User: The target is a nucleotidyltransferase from the Parcubacteria group, with this sequence: MDNDKAYILHILDEIENINNFLGNINFVAFIGDIKTSKAVERSLEIIGEAAKNLSEEFKENNKQIPWRDVAGLRDKIIHHYFDVDYQTIWDIVQKDLPELKEILTKYK

The starting design is an 88-residue minibinder: SNEELDRRILELLKNYPPDAVDELVEALREKMRRRFGMELTPEEARLAIEIGLARFEEAGYPEDNKEELFELAIRAAWMIQALRKEAQ

Predicted structure:
């Protein structure tokens, strides 16, 4: 549980970083801003790695989160040439991260 | 296979600018179709490669970072698709 808290704070920090990188830009602007999109990709990679390290107990208590999908972010980014799915990244950021943030904030 | 396509793309990039621009255009079309279900016309794919090249040259990327050229073309393909959807 104490180890979980450190990873939870890491995830929350990276979600906040993503929000700061994006501000209020749209999808077309996101794709075209290489620095911003790469920073978001790196933050998602960090989130995925931190999620891998959360205890099974924590994940069992929060099954509404698709932990396998969250943890898989790092492997998709690091090991695949030319495989960045910008729509999927955008959807994760716009739809999934707010829900993840809401849940994890309860455990600060 | 997707691995075979990626190896083909990397080989085409070793010789960029290639005499075989049409091969790179078709490789982009196939990659976007297979990976993302995105159907590009040849004209759209050529435009994406041209945009990617222009951005690659403007950014001053090292010659040995030619993978970045194709990534920029993929980004351009996504932008073209997004703009096409907005116009509909």
């Amino acid at each position: 549980m104490d180890n979980d808290k450190a990873y939870i704070l890491h995830i929350l920090d990276e979600i906040e970083n993503i929000n700061n990188f994006l501000g209020n830009i749209n999808f077309v602007a996101f794709i075209g801003d290489i620095k911003t999109s790469k920073a978001v990709e790196r933050s998602l990679e960090i989130i995925g790695e931190a999620a891998k390290n959360l205890s099974e107990e924590f994940k069992e208590n929060n099954k509404q989160i698709p932990w396998r999908d969250v943890a898989g972010l790092r492997d998709k980014i690091i090991h695949h040439y030319f495989d960045v799915d910008y729509q999927t990244i955008w959807d994760i950021v716009q739809k999934d991260l707010p829900e993840l943030k809401e849940i994890l904030t309860k455990y600060k | 296979s997707n691995e075979e396509l990626d190896r083909r793309i990397l080989e085409l990039l070793k010789n960029y600018p290639p005499d075989a621009v049409d091969e790179l255009v078709e490789a982009l079309r196939e990659k976007m179709r297979r990976r993302f279900g995105m159907e590009l016309t040849p004209e759209e794919a050529r435009l994406a490669i041209e945009i990617g090249l222009a951005r690659f040259e403007e950014a001053g990327y090292p010659e040995d970072n030619k993978e970045e050229l194709f990534e920029l073309a993929i980004r351009a393909a996504w932008m073209i698709q997004a703009l096409r959807k907005e116009a509909q």

Where does it sit on the target?

Model: It covers a helical patch that includes target Phe27, Ile31, Ile34 and Lys38, plus the stretch from His80 to Gln87, which mixes aromatic and acidic side chains. The binder's fourth helix spans both regions, while its first two helices meet the latter. Every structure and effect on binding described here is computed rather than measured.

User: What happens with Asp6Ile and Leu83Ile in the binder?

Model: Asp6, in the first helix, grazes target Tyr81 and Phe82, while Leu83, in the fourth, rests on target Val28. The variant ranks worse, so the starting design remains the current lead. No reliable pose emerges, leaving no contacts to explain the result.

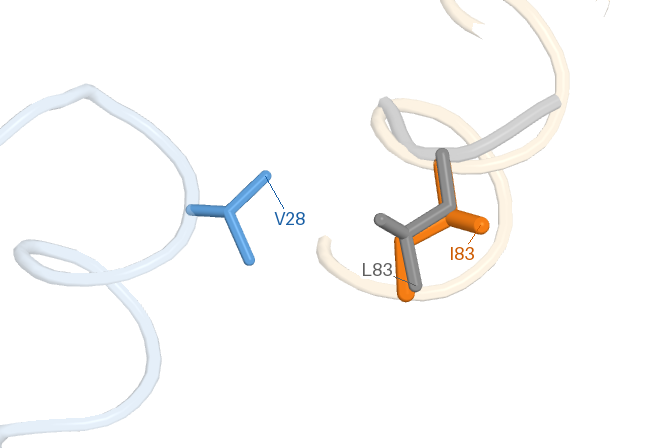
Leu83Ile beside target Val28, with the old side chain gray, the new one orange and the target residue blue. Each close-up shows one of several predicted models, with close polar atoms joined by dashes; only those that persist from model to model count as bonds in the text.

User: And Ala20Asn with Met38Ile?

Model: Both are loop positions without steady target contact. The pair comes out far ahead in the prediction and becomes the current lead. Neither new residue engages the target either. Binder Glu67 gains packing on target Phe82 while some other contacts disappear, which hardly explains so large a gain. An indirect effect through loop shape is possible.

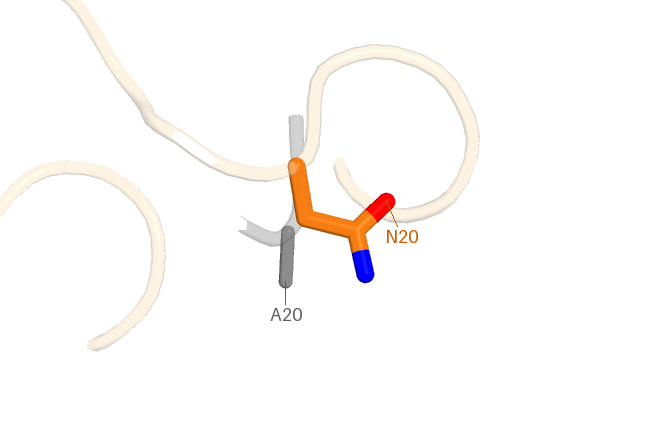
Ala20Asn, with no target residue near enough to draw.

User: How about Glu67Leu, Glu71Phe and Arg75Leu?

Model: All lie in the fourth helix. Glu67 touches target Phe82, and Glu71 forms a salt bridge with target Lys38. Arg75 lies against target Ile31, Ile34 and Tyr86, hydrogen bonding to Ser37, Tyr86 and the Ile31 backbone. The variant ranks far worse. Both leucines preserve the packing and Phe71 meets target Tyr81, but the salt bridge and hydrogen bonds vanish. Hydrophobic contact apparently cannot replace them.

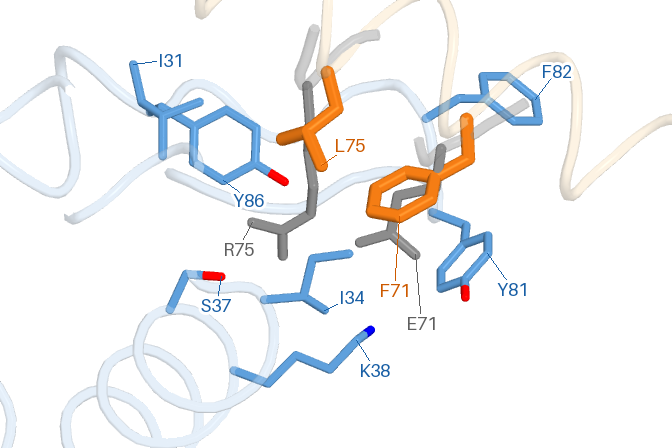
Arg75Leu and Glu71Phe among target Ile31, Ile34, Ser37, Lys38, Tyr81 and Tyr86.

User: What does Gln81Glu do?

Model: Binder Gln81, in the fourth helix, has no lasting target contact. The swap is predicted to be neutral and is not kept. Glutamate finds no partner either, so its charge probably matters little there.

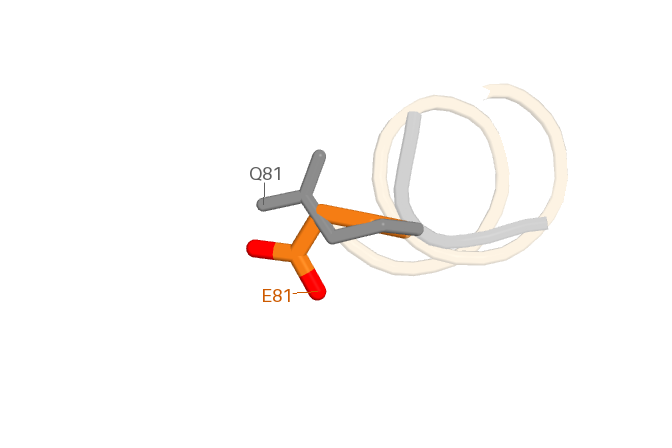
Gln81Glu, with no target residue within drawing range.

User: What about Phe36Tyr with Trp78Lys?

Model: Phe36, in the second helix, lies along target Asp83, Val84 and Asp85. Trp78, in the fourth, covers target Phe27, Ile31, Asp85, Tyr86 and Gln87. This pair falls far behind in the prediction and yields no dependable pose. Lysine may be a poor cover for that partly hydrophobic surface, though the added tyrosine hydroxyl could also be responsible.

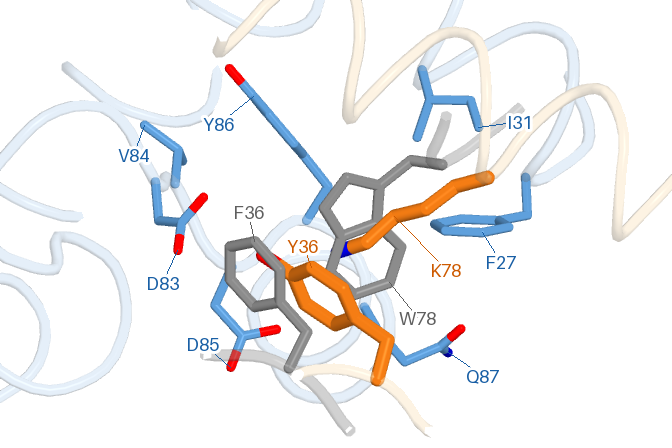
Trp78Lys and Phe36Tyr with target Phe27, Ile31 and Asp83 through Gln87.

User: And Asp6Asn alone?

Model: In the current lead, Asp6 touches target Phe82 and sits near the similarly charged target Asp83. The ranking is essentially unchanged, so the lead stays. Asn6 keeps the packing and hydrogen bonds to Asp83, as does binder Asn2. Removing the repulsion looks favorable chemically, yet brings no clear advantage by itself.

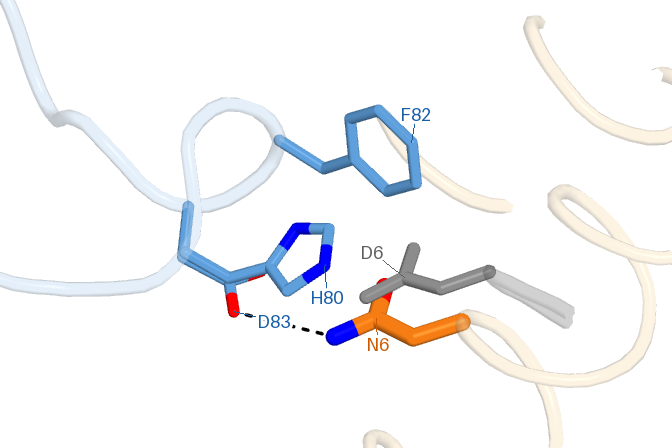
Asp6Asn near target His80, Phe82 and Asp83.

User: Suppose Asp6Asn comes with Glu68Met and Trp78Phe?

Model: Asp6 again starts beside target Phe82 and Asp83. Glu68, in the fourth helix, only brushes target Lys38, and Trp78 covers the patch around target Ile31 and Tyr86. This variant ranks better, and all three swaps enter the current lead. Asn6 still meets Phe82, Met68 stays marginal, and Phe78 narrows its contact to Tyr86, which gains a hydrogen bond from binder Glu71. Since Asp6Asn alone is neutral, the benefit probably involves one or both of the other swaps.

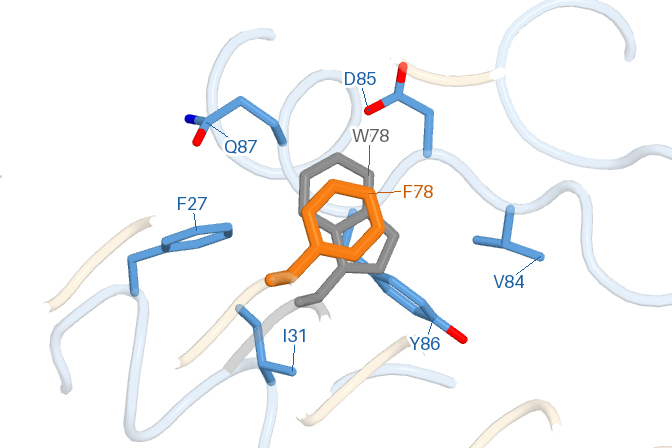
Trp78Phe facing target Phe27, Ile31, Asp85, Tyr86 and Gln87.

User: From there, what does Asn6Tyr do?

Model: Asn6 leans on target Phe82. The swap is predicted to be deleterious. Tyrosine retains that contact, but binder Glu67 loses target Tyr81 and binder Ile74 loses Phe82, suggesting that the larger ring disturbs neighboring packing.

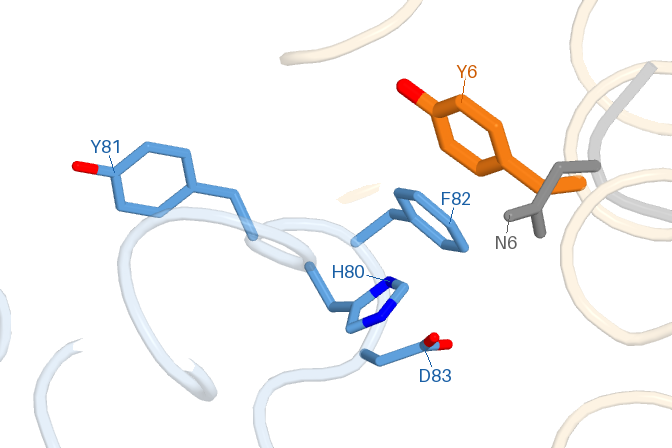
Asn6Tyr beside target His80, Tyr81, Phe82 and Asp83.

User: What about Arg75Asn?

Model: Arg75 supplies packing and hydrogen bonds across target Ile31, Ile34, Ser37 and Tyr86, although it is near the positive target Lys38. The variant comes out far behind in the prediction. Asparagine still bonds to the Ile31 backbone and touches Ile31 and Tyr86, but loses Ile34 and the hydrogen bonds to Ser37 and Tyr86. Arginine's long reach and polar tip seem to outweigh any repulsion.

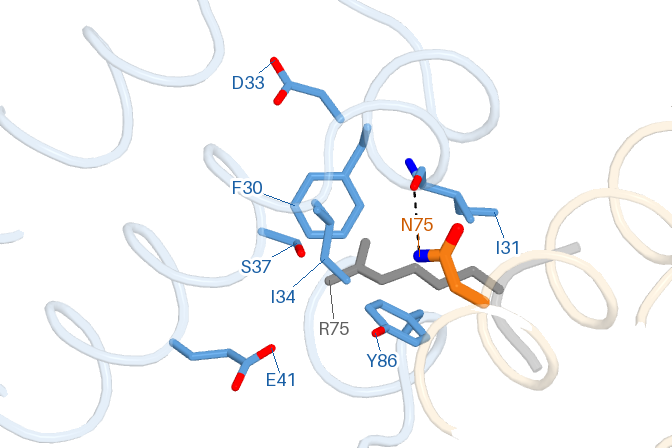
Arg75Asn amid target Ile31, Ile34, Ser37 and Tyr86.

User: And Asn6Val with Glu71Asp?

Model: Asn6 contacts target Phe82, while Glu71 pairs with target Lys38 and hydrogen bonds to target Tyr86. Together the swaps rank far worse. Val6 has no steady contact, and binder Ile9 and Leu10 also leave Phe82. Asp71 keeps the hydrogen bond but loses the salt bridge, plausibly because it is shorter. Either swap could contribute.

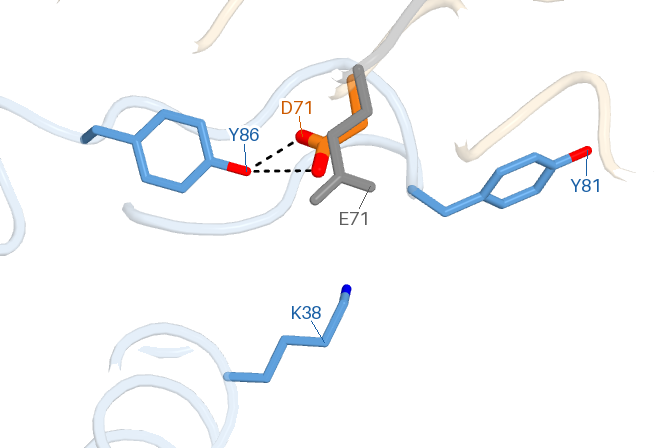
Glu71Asp with target Lys38, Tyr81 and Tyr86.

User: How do Leu72Phe, Arg75Asn and Ala82Val fare?

Model: Along the fourth helix, Leu72 touches target Ile34, Arg75 holds its network around target Ser37, and Ala82 meets target Phe27. The combination is predicted to be strongly deleterious. Phe72 keeps Ile34 and Val82 adds target Val28, but Asn75 retains only the bond to the target's Ile31 backbone and packing on Tyr86. Given its effect alone, Arg75Asn could account for the drop.

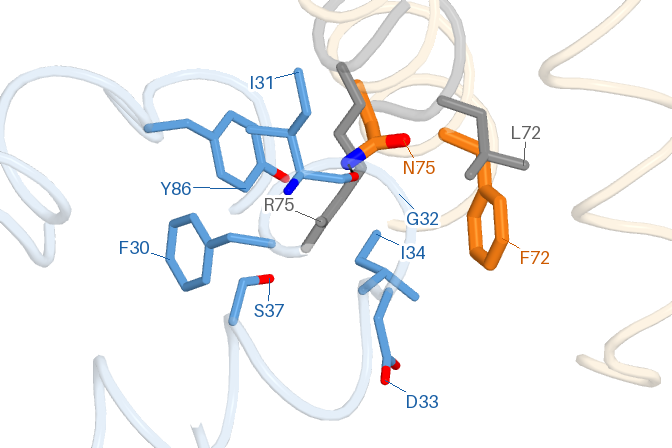
Arg75Asn and Leu72Phe near target Ile31, Ile34, Ser37 and Tyr86.

User: What about Asn6His, Arg35Lys and Lys66Met?

Model: Asn6 touches target Phe82, and Lys66, in the fourth helix, has no regular target partner. Arg35, in the second, engages target Asp83 through packing, a salt bridge and a hydrogen bond to its backbone. The variant ranks far worse. His6 keeps Phe82, though binder Ile9 loses it, and Met66 stays unengaged. Lys35 preserves the packing and salt bridge without the backbone bond, hinting that charge alone is insufficient, although that swap is not isolated.

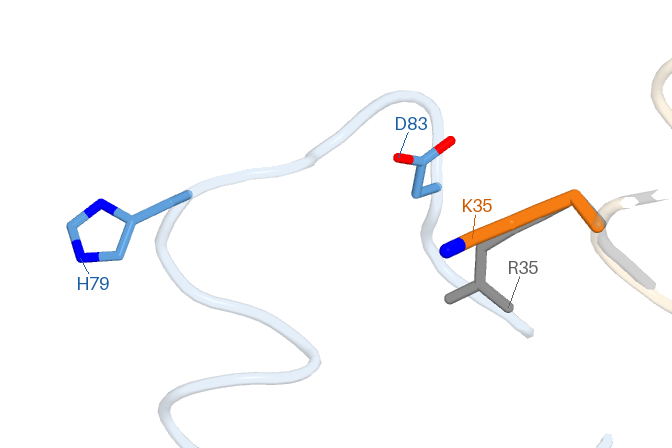
Arg35Lys beside target His79 and Asp83.

User: And Arg35His, Met79Asp and Leu83Tyr?

Model: Arg35 holds target Asp83, while Met79 and Leu83, in the fourth helix, rest on target Ile31 and Val28 respectively. The prediction puts this variant far behind, with no trustworthy pose. Losing arginine's charge or placing an acid against Ile31 might be costly, but both are conjecture.

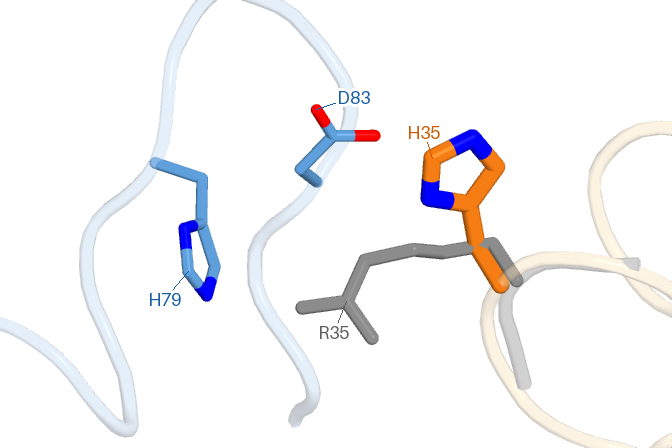
Arg35His near target His79 and Asp83, with the variant laid onto the earlier design's pose.

User: What happens with Glu67Gly, Phe78Tyr and Ala82Ser?

Model: The old residues touch target Tyr81, Tyr86 and Phe27 respectively. This set ranks worse. Tyr78 adds packing on target Phe27 and Ile31 and a hydrogen bond to target Asp85, Ser82 keeps Phe27, and Gly67 only skims target Phe82. Glycine may loosen the helix, or serine may suit its aromatic neighbor poorly, offsetting the added contacts.

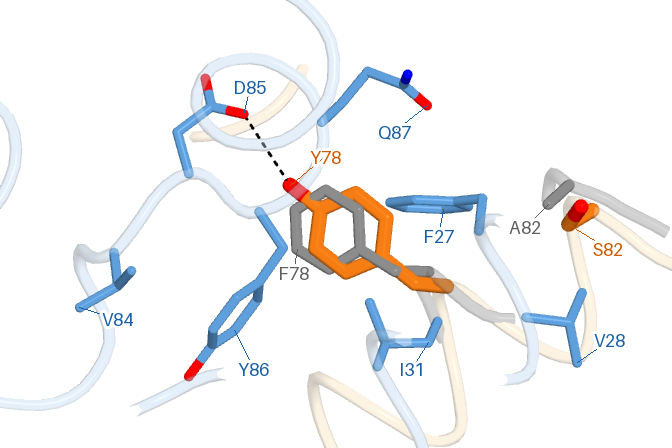
Phe78Tyr and Ala82Ser with target Phe27, Val28, Ile31, Asp85 and Tyr86.

User: What does Leu53Arg do?

Model: Leu53, in the third helix, makes no persistent target contact. The swap is predicted to be beneficial and joins the current lead. Arg53 does not engage the target either. Elsewhere, binder Asn6 gains a hydrogen bond to target Asp83 and some packing is lost. The contacts offer no clear explanation, so the effect is presumably indirect.

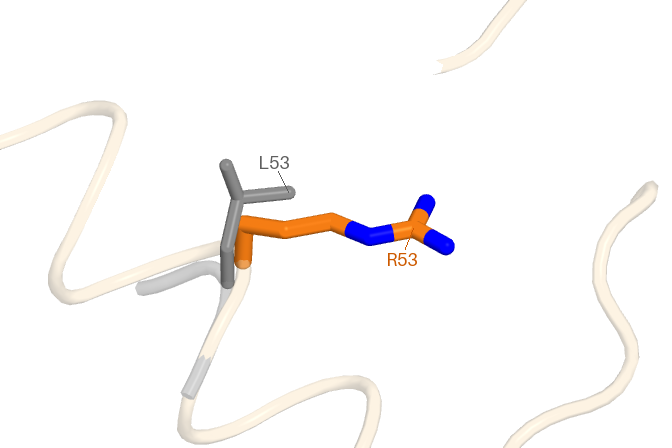
Leu53Arg, with no target residue close enough to show.

User: How about Lys31Glu with Phe70Leu?

Model: Lys31, in the second helix, forms a salt bridge with target Asp83, and Phe70, in the fourth, sits against target Phe82. The pair ranks far worse. Leu70 keeps its contact, but Glu31 merely grazes Phe82. The bridge is gone, as are the hydrogen bonds from binder Asn2, Asn6 and Arg35 to Asp83. Charge reversal plausibly disrupts this cluster, though losing the ring may also matter.

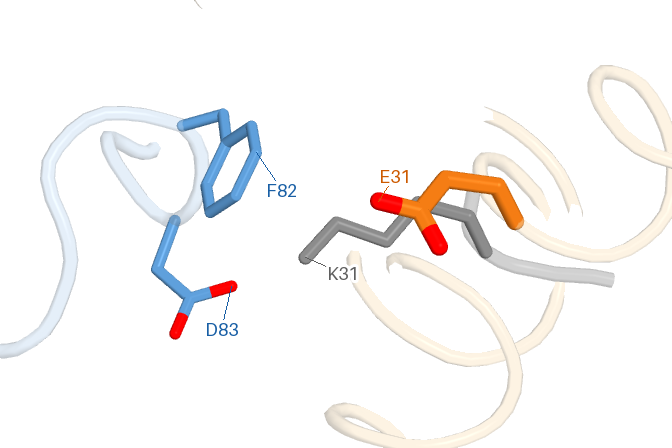
Lys31Glu beside target Phe82 and Asp83.

User: And Asn2Tyr, Arg35Asn and Glu67Pro?

Model: Asn2, in the first helix, and Arg35 both bond to target Asp83, while Glu67 touches target Phe82. These swaps come out far behind in the prediction. Tyr2 meets target His80 instead, Asn35 hydrogen bonds to Asp83 without a salt bridge, and Pro67 loses contact. Binder Leu10 and Ile74 also leave Phe82. Lost charge pairing and a helix distorted by proline are both possible causes.

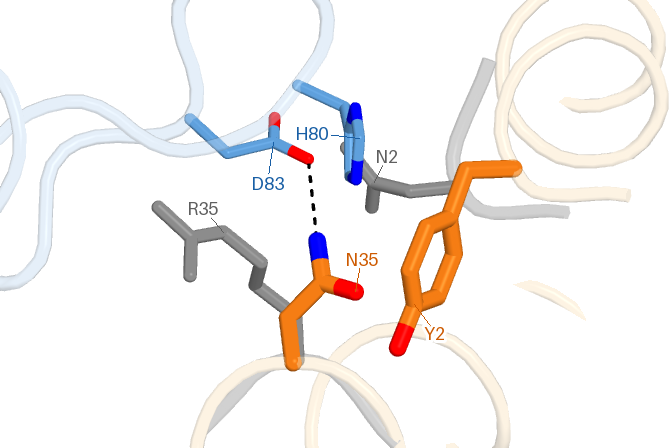
Arg35Asn and Asn2Tyr near target His80 and Asp83.

User: What about Phe36Tyr alone?

Model: Phe36 lines the target loop of Asp83, Val84 and Asp85. The swap is predicted to be strongly deleterious. Tyr36 trades that packing for a hydrogen bond to the Val84 backbone and contact with target Tyr86. Binder Asn2, Arg55 and Arg75 lose hydrogen bonds to target Asp83, Gly32 and Tyr86 respectively. Accommodating the hydroxyl seems to shift the binder, at a cost that extra packing on target Phe82 does not repay.

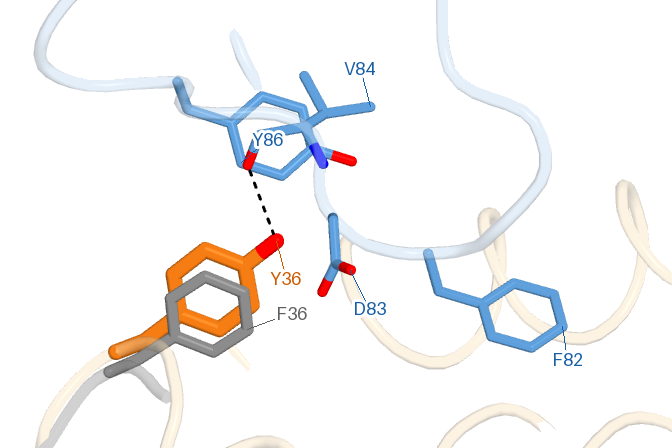
Phe36Tyr with target Phe82, Asp83, Val84 and Tyr86, the old binder laid onto the new pose.

User: Which design ranks best overall?

Model: The one carrying Asp6Asn, Ala20Asn, Met38Ile, Leu53Arg, Glu68Met and Trp78Phe. It ranks far better than the start and has a confidently predicted interface. Its sequence is: SNEELNRRILELLKNYPPDNVDELVEALREKMRRRFGIELTPEEARLAIEIGRARFEEAGYPEDNKEMLFELAIRAAFMIQALRKEAQ

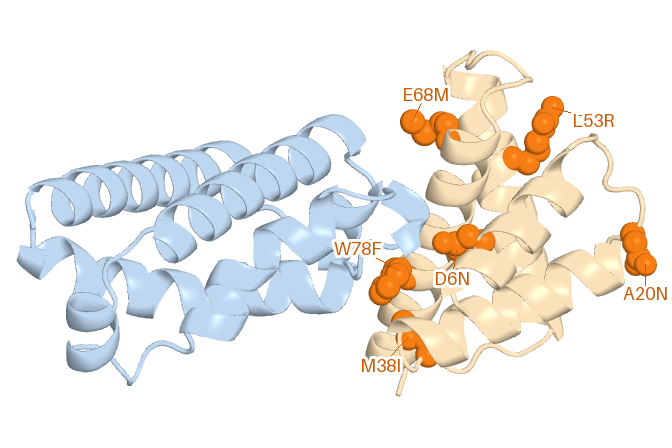
The final complex, with the target pale blue, the binder pale orange and side chains that differ from the start as orange spheres.

User: What does this target want from a binder?

Model: The predictions most clearly favor binder Arg75, whose long side chain crosses target Ile31 and Ile34 and bonds to Ser37 and Tyr86, and binder Phe36, a ring without a hydroxyl against the target loop around Val84. Single swaps support both.

Combined swaps suggest keeping positive Lys31 and Arg35 beside target Asp83, and Glu71 long enough to reach target Lys38. In the modelled complex, hydrophobic binder Leu10, Phe70 and Ile74 surround target Phe82, while binder Leu72, Phe78, Met79, Ala82 and Leu83 cover the patch from target Phe27 to Ile34. Positions outside the interface deserve attention too, since gains accompany the paired swaps at binder positions 20 and 38 and arginine at 53.

The predictions disfavor shortening Arg75, placing tyrosine at binder position 6 or 36 and, less certainly, removing the charge partners of target Asp83 and Lys38. They tend to reward preserving that network over adding contacts at its expense.